The target is an Fe-containing alcohol dehydrogenase-like C-terminal domain-containing protein from Gnathostomata.

Target sequence: MHLASVFAGIGFGNAGVHLCHGMSYPIAGNVKTHRAQGYSVDHPLVPHGLSVVLTSPAVFTFTSTVCPERHLQAAQILGADVSSVKLADSGLVLADTLRSLLWDLQVEDGLQALGYQSEDVPALVQGTIPQERVTKLSPRSHTHDDLEELFQQSLKLY

Starting minibinder sequence: GSDDEAKFLANLSLDAFLEAVMELIIMFFNPDVDDKGTIRTIVSLLKILGSRNPDDNPRFSKVAEKLIEALEEFLEDKDDDDDDDDDDAS

Computed backbone of the complex, before any changes:
């Protein structure tokens, strides 16, 4: 059962998460061996929340150049002390704050923990391309090369 | 059985929590949705999700409490910014 996929369809039209959302489809769809803890299924499964968050630090670093103040606000609501943070560092601070939260929750260490390797990235990029209606809502436009770099950066989370 | 459903729902708590965090972040990237009511709704959801610590995981509870505290502080600062200057020296 894919209850998590129902939650993913109710975004606020925010471009940063929409890029993560579009990237999440091939992450969940191409998984070969990963078994979701606590689910009673006979097949590989990546919960939707997991498939969205693993690329999010790379994606938010990428999008921060367009709307740095909003990235800093997001970092603040995640508990970061932003009082002395320059706007140019907003994406880094948001990404690091998010990594710390995911670390405390014991979230898997990137796409590599799901069984993906660098040679899988082209297939993940190809799986993201059909999600253009979602991914083009990103506040920063992206090329296929950008997608490749974002997936490569997401192979390790920590 | 109800035990199987309880285990299923308990393990969904982390996944739903991660989705709620992502939804919270996307609100700040959308200039048309700057709504105290929406933030308060998300805080309420996080409190519910945080209270469903399925394995008595102290890290999950700690993360949820820390995040809720930060959000409540953010809402408090936003309320202060909406207050008029109370200068009665006219």
């Amino acid at each position: 059962m894919h209850l998590a996929s129902v939650f993913a369809g109710i975004g606020f039209g925010n471009a940063g998460v929409h890029l993560c959302h579009g990237m999440s489809y091939p992450i969940a769809g191409n998984v070969k061996t990963h078994r979701a803890q606590g689910y009673s299924v006979d097949h590989p499964l990546v919960p939707h929340g997991l498939s969205v968050v693993l690329t999010s630090p790379a994606v938010f670093t990428f999008t921060s150049t367009v709307c740095p103040e909003r990235h800093l606000q997001a970092a603040q609501i995640l508990g970061a002390d932003v009082s002395s943070v320059k706007l140019a560092d907003s994406g880094l601070v948001l990404a690091d704050t998010l990594r710390s939260l995911l670390w405390d929750l014991q979230v898997e260490d990137g796409l590599q923990a799901l069984g993906y390797q660098s040679e899988d990235v082209p297939a993940l990029v190809q799986g993201t391309i059909p999600q253009e209606r979602v991914t083009k809502l990103s506040p920063r436009s992206h090329t296929h090369d950008d997608l490749e770099e974002l997936f490569q950066q997401s192979l390790k989370l920590y | 059985g109800s035990d199987d459903e309880a285990k299923f729902l308990a393990n969904l708590s982390l996944d739903a929590f991660l989705e709620a965090v992502m939804e919270l972040i996307i609100m700040f990237f959308n200039p048309d949705v700057d709504d105290k009511g929406t933030i308060r709704t998300i805080v309420s959801l996080l409190k519910i999700l945080g209270s469903r610590n399925p394995d008595d995981n102290p890290r999950f509870s700690k993360v949820a409490e820390k995040l809720i505290e930060a959000l409540e502080e953010f809402l408090e600062d936003k309320d202060d910014d909406d207050d008029d200057d109370d200068d009665d020296a006219s």

All structures and binding changes described here are computational predictions, not experimental observations.

The first variant changes Phe28 to Trp and Phe29 to His, late in binder helix 1, and predicted affinity falls. Both rings retain the old contacts and add hydrogen bonds, to target Gln73 and His71 respectively. These may not repay the cost of fitting a bulkier ring or burying a polar one. The starting design remains the baseline, which is replaced only when a variant improves on it.

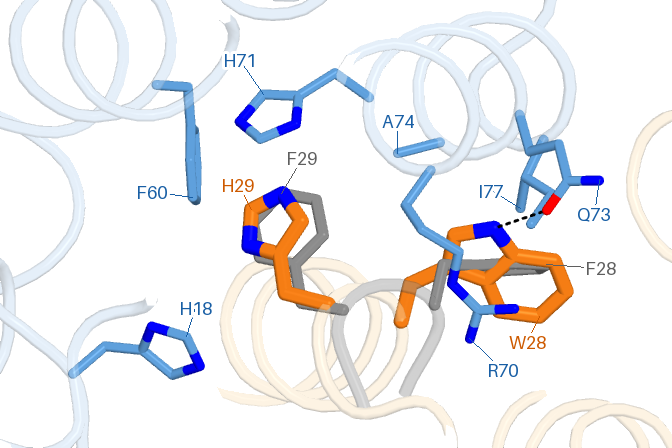
Phe28 to Trp and Phe29 to His, with old side chains gray, new ones orange, and target residues including Phe60, His71 and Gln73 blue. Here and below, any dashes link polar atoms that lie close in one sampled model; a bond that most other predictions lack is treated as absent in the text.

Changing Glu23 to Pro and Ile26 to Asp in helix 1 is predicted to impair binding. Both positions had little contact before. Pro23 now meets target Phe7, and Asp26 hydrogen-bonds to the backbone of target Gly13 and Ala15. Helix strain from proline, or partial burial of a charge, could outweigh these gains.

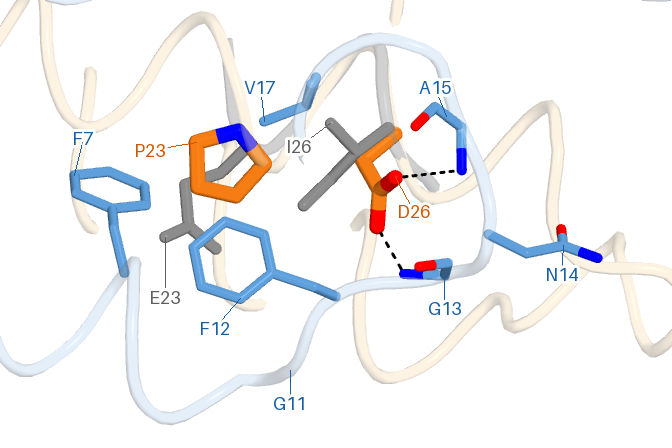
Glu23 to Pro and Ile26 to Asp near target Phe7, Gly13 and Ala15.

With Leu18 to Phe and Leu24 to Ala, both in helix 1, the modelled interface deteriorates. Phe18 keeps leucine's contacts with target Gly49, Val53 and Val107 and adds Leu105, while Ala24 no longer reaches target Ile77. Either crowding by the ring or the lost hydrophobic contact may be responsible.

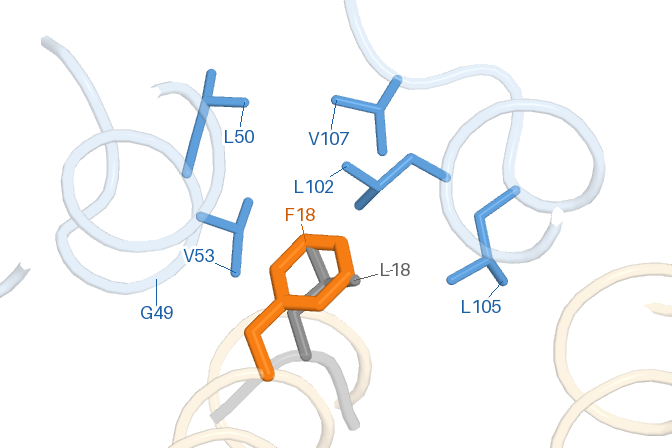
Leu18 to Phe beside target Val53, Leu105 and Val107.

Met22 to Phe in helix 1, paired with Arg59 to Leu in helix 3, is predicted to destabilize the complex. The ring retains methionine's target partners, Val52, Val53, Ser56 and Phe60, and adds Val17 and Cys20, but may fit less comfortably than a flexible chain. Leu59 loses contact with target Asp104, probably giving up a charge attraction.

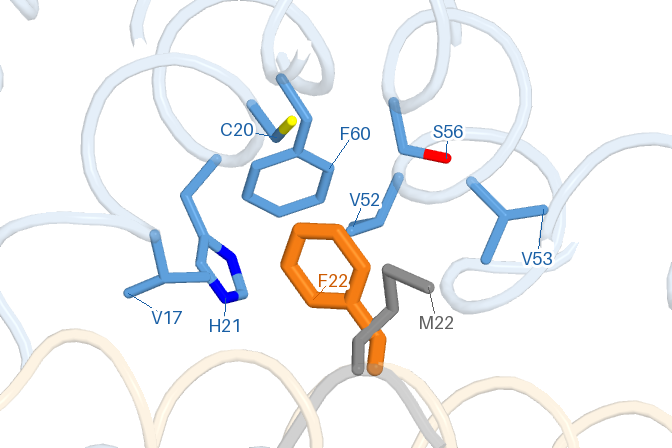
Met22 to Phe among target Val17, Val52, Val53 and Phe60.

Mutating Met22 to Gln and the loop residue Pro31 to Gln lowers predicted affinity. Of methionine's target contacts, Gln22 keeps only Val52, suggesting that an amide suits this largely nonpolar patch poorly. Gln31 settles against target Arg70, but binder Asp15 and Leu18 lose some of their packing.

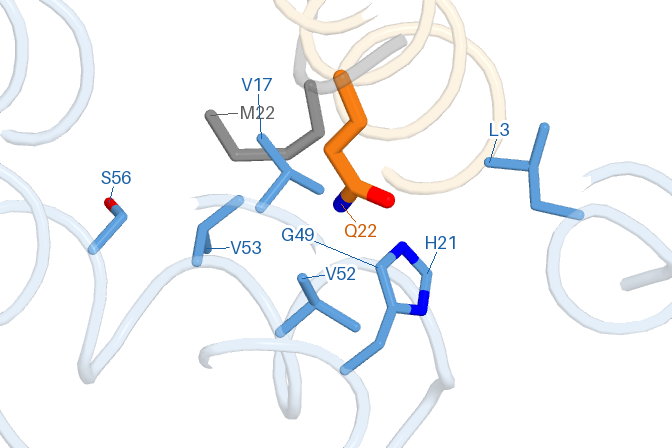
Met22 to Gln near target Val52, Val53 and Ser56.

Ile25 to Trp in helix 1 with Leu67 to Met in helix 3 is predicted to be very harmful. Both original residues rest against target Leu78, and neither replacement does. Trp25 keeps target Phe60 and reaches Val17, Ala74 and Leu94, while Met67 moves to target Leu101. Uncovering Leu78 or crowding the indole into these surroundings could explain the loss.

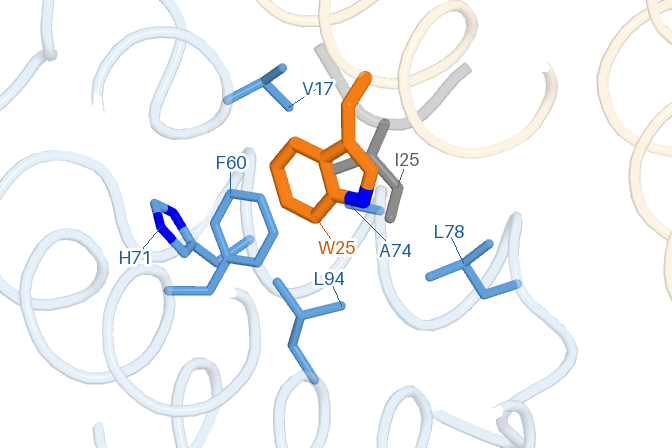
Ile25 to Trp among target Val17, Phe60, Leu78 and Leu94.

Next, Asp15 to Leu in helix 1 is combined with Phe74 to Ile in helix 3, and predicted affinity falls. Leucine cannot reproduce aspartate's hydrogen bonds to the backbone of target Gly49 and Leu50, and Ile74 loses target Ile77. The binder also shifts position, consistent with the loss of an anchor.

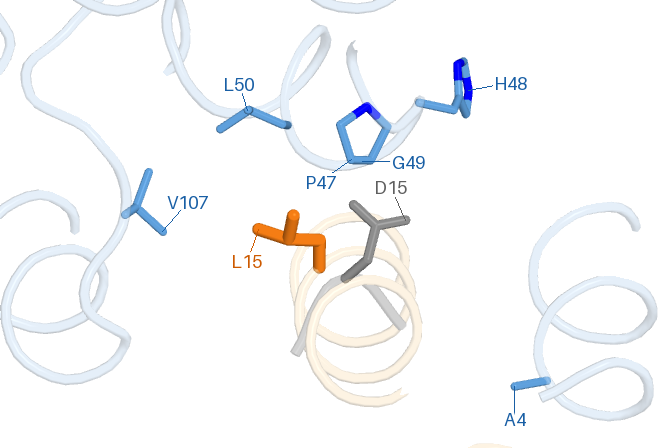
Asp15 to Leu beside target Pro47, Gly49 and Leu50.

With Phe29 to Val in helix 1 and Ala70 to Arg in helix 3, the modelled interface improves. Val29 keeps target His71 but gives up Phe60 and Arg70, while neighboring binder Phe28 gains target Ala74. The binder's new Arg70 lies against target Ile77 and Gly79, which alanine hardly reached. Relieved crowding, longer reach or both may help, and both mutations enter the baseline.

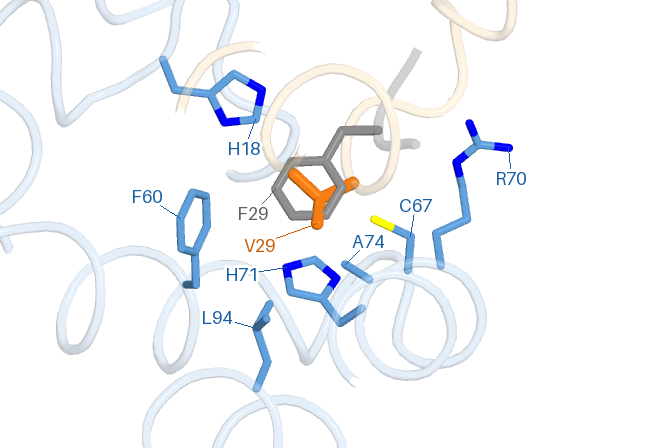
Phe29 to Val near target Phe60, Arg70 and His71.

Leu18 to His, together with Ile48 to Leu in helix 2, is predicted to impair binding. His18 touches the same target residues as leucine, and binder position 48 has no lasting target contact either way. The contacts offer no explanation, though a polar ring beside target Val53 and Val107 is plausibly unfavorable.

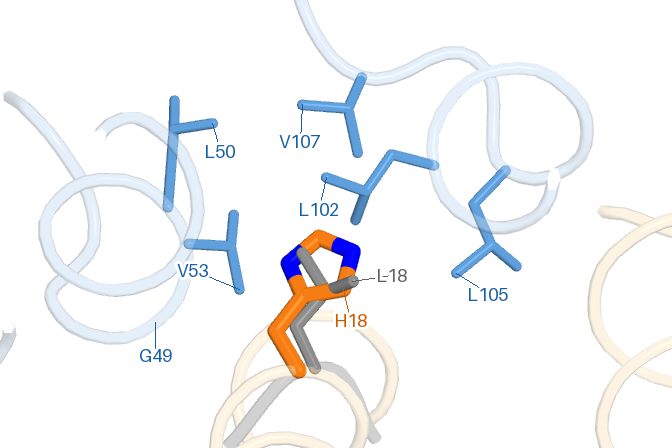
Leu18 to His beside target Gly49, Val53 and Val107.

The helix 1 pair Asn11 to Ser and Asp15 to Gln is predicted to be harmless, with no gain to carry forward. Ser11 preserves the hydrogen bond to the backbone of target Gln37, and Gln15 preserves those to Gly49 and Leu50. Hydrogen bonding thus seems to matter more than negative charge at position 15.

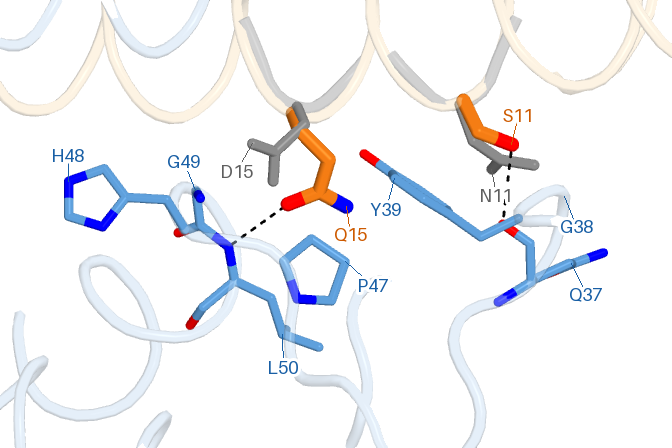
Asn11 to Ser and Asp15 to Gln near target Gln37, Gly49 and Leu50.

Changing Phe8 to Val, early in helix 1, and Asp15 to Lys is predicted to destabilize the complex. Val8 loses both the packing against target Tyr39 and a backbone hydrogen bond with Gly38. Lys15 only grazes target Tyr39 and abandons the bonds to Gly49 and Leu50, presumably because its ammonium group cannot accept them.

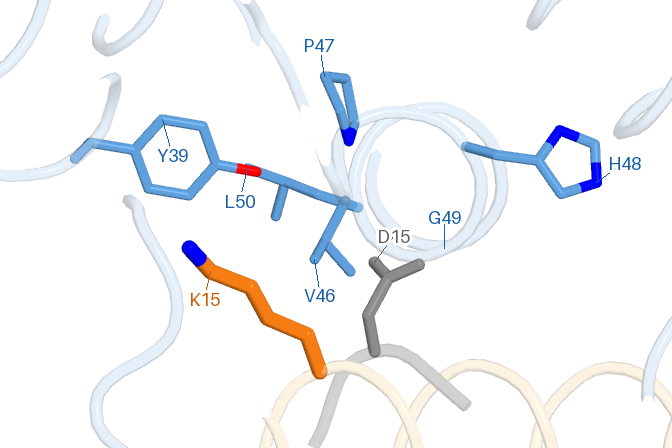
Asp15 to Lys near target Tyr39, Gly49 and Leu50.

Ile26 to Tyr in helix 1 and Asp34 to Glu in the following loop leave predicted affinity about level, so the baseline stands. Tyr26 trades target Phe60 for His18, and the longer Glu34 forms a salt bridge with target Arg70. Such bridges often contribute little when water competes for the charges.

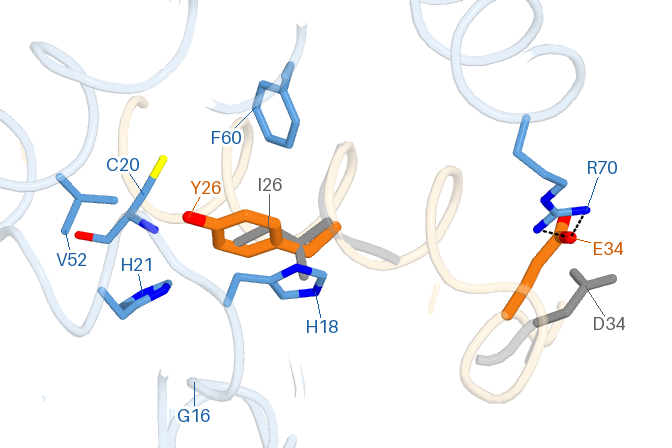
Ile26 to Tyr and Asp34 to Glu with target His18, Phe60 and Arg70.

Mutating Asn11 to Ala and Pro31 to Ser raises predicted affinity. Ala11 gives up the hydrogen bond to target Gln37 but fits against Gly38 as well as Tyr39. Ser31 makes a backbone hydrogen bond to target Arg70, which proline only brushed. Alanine's preference for helices and a less constrained loop are both plausible contributors, and the baseline takes on both mutations.

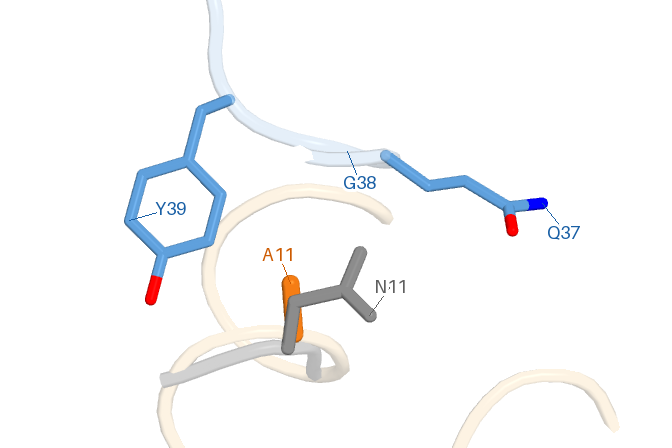
Asn11 to Ala beside target Gln37, Gly38 and Tyr39.

With Leu18 to Ala and Glu19 to Asp, midway along helix 1, the modelled interface deteriorates sharply. Ala18 loses target Gly49 and Val107 and scarcely reaches Val53, probably leaving a hydrophobic gap. The shorter Asp19 replaces packing against target His48 and Gly49 with a hydrogen bond to His48, and may share in the cost.

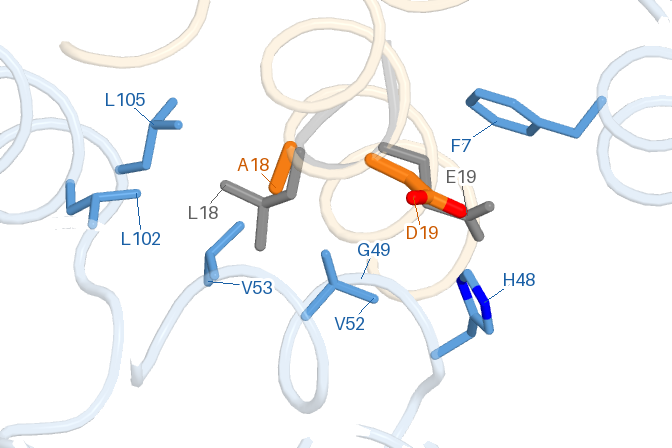
Leu18 to Ala and Glu19 to Asp near target His48, Gly49 and Val53.

Asp15 to Gln and Ile25 to Trp, now combined, are predicted to be harmless, leaving the baseline unchanged. Gln15 still bonds to the backbone of target Leu50, though not His48 or Gly49. This time Trp25 keeps target Leu78, exchanges Phe60 and Leu98 for Ala74 and Ile77, and hydrogen-bonds to the Ala74 backbone. The earlier loss with tryptophan may therefore reflect its partner Met67 or its surroundings, which then included binder Phe29.

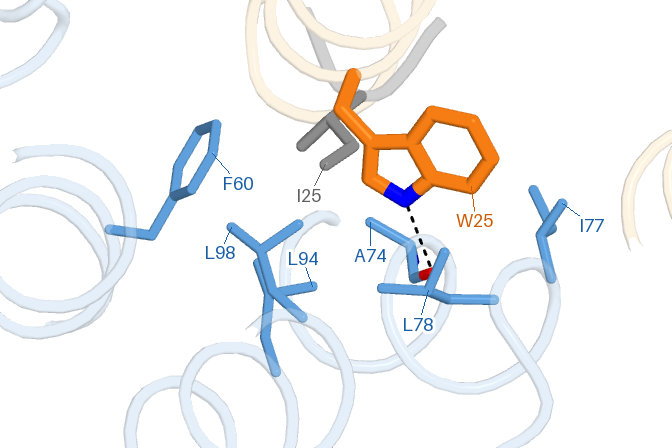
Ile25 to Trp among target Ala74, Ile77 and Leu78.

A variant carrying Phe28 to Val and Phe74 to Glu is predicted to impair binding. Both positions keep their target partners, although binder Leu67 loses target Ile77. Valine likely covers less surface than the ring, and glutamate puts a charge against the nonpolar Ile77.

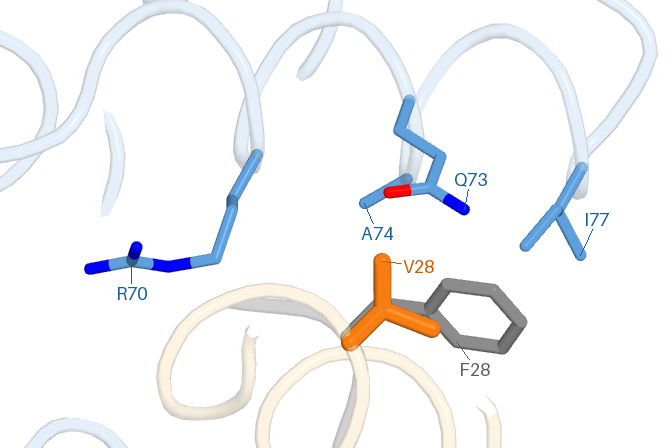
Phe28 to Val beside target Gln73, Ala74 and Ile77.

After Ile25 to Val and Leu67 to Ile, predicted affinity is essentially unchanged, and neither mutation is retained. Val25 keeps target Phe60 and Leu78 but loses Leu98, while position 67 switches from target Ile77 to Leu78. This patch appears to tolerate modest reshaping of its hydrophobic cover.

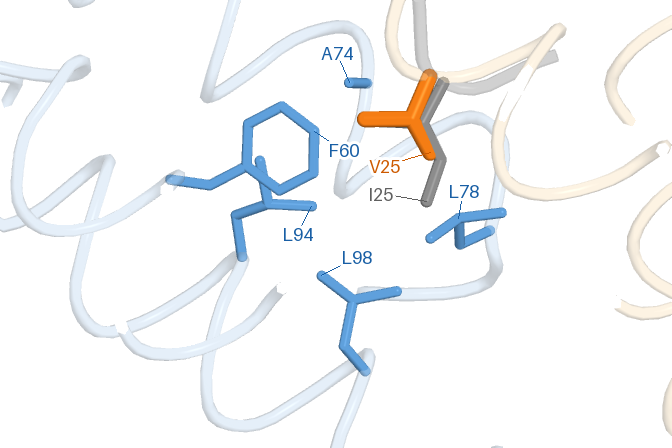
Ile25 to Val near target Phe60, Leu78 and Leu98.

The best design overall carries Asn11 to Ala, Phe29 to Val, Pro31 to Ser and Ala70 to Arg, and its modelled interface is greatly improved over the start.

Final sequence: GSDDEAKFLAALSLDAFLEAVMELIIMFVNSDVDDKGTIRTIVSLLKILGSRNPDDNPRFSKVAEKLIERLEEFLEDKDDDDDDDDDDAS

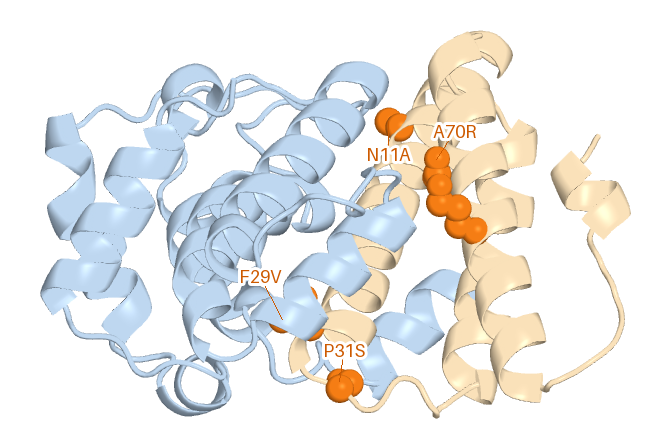
The final complex, with the target pale blue, the binder pale orange and the mutated side chains as orange spheres.

The predictions favor a binder that lays a largely hydrophobic helix 1 along this target. Leu18 fits against target Val53 and Val107, flexible Met22 spans target Val52 to Phe60, and a nonpolar residue at position 25 covers target Leu78. Position 15 calls for a hydrogen-bond acceptor, Asp or Gln, facing the target backbone around Leu50. Aromatic rings appear worth keeping at binder position 8, against target Tyr39, and at 28 and 74, around target Ile77. In the binder, Val29 with Arg70 and Ala11 with Ser31 are favored as pairs, with individual contributions unresolved.

The predictions disfavor variants that shrink, enlarge or add polarity to binder Leu18, replace Met22 with a ring or an amide, or remove the acceptor at position 15. Proline within helix 1 and an acidic residue against target Ile77 also look best avoided, although each of these inferences rests on paired mutations. Extra contacts or hydrogen bonds alone do not reliably raise predicted affinity.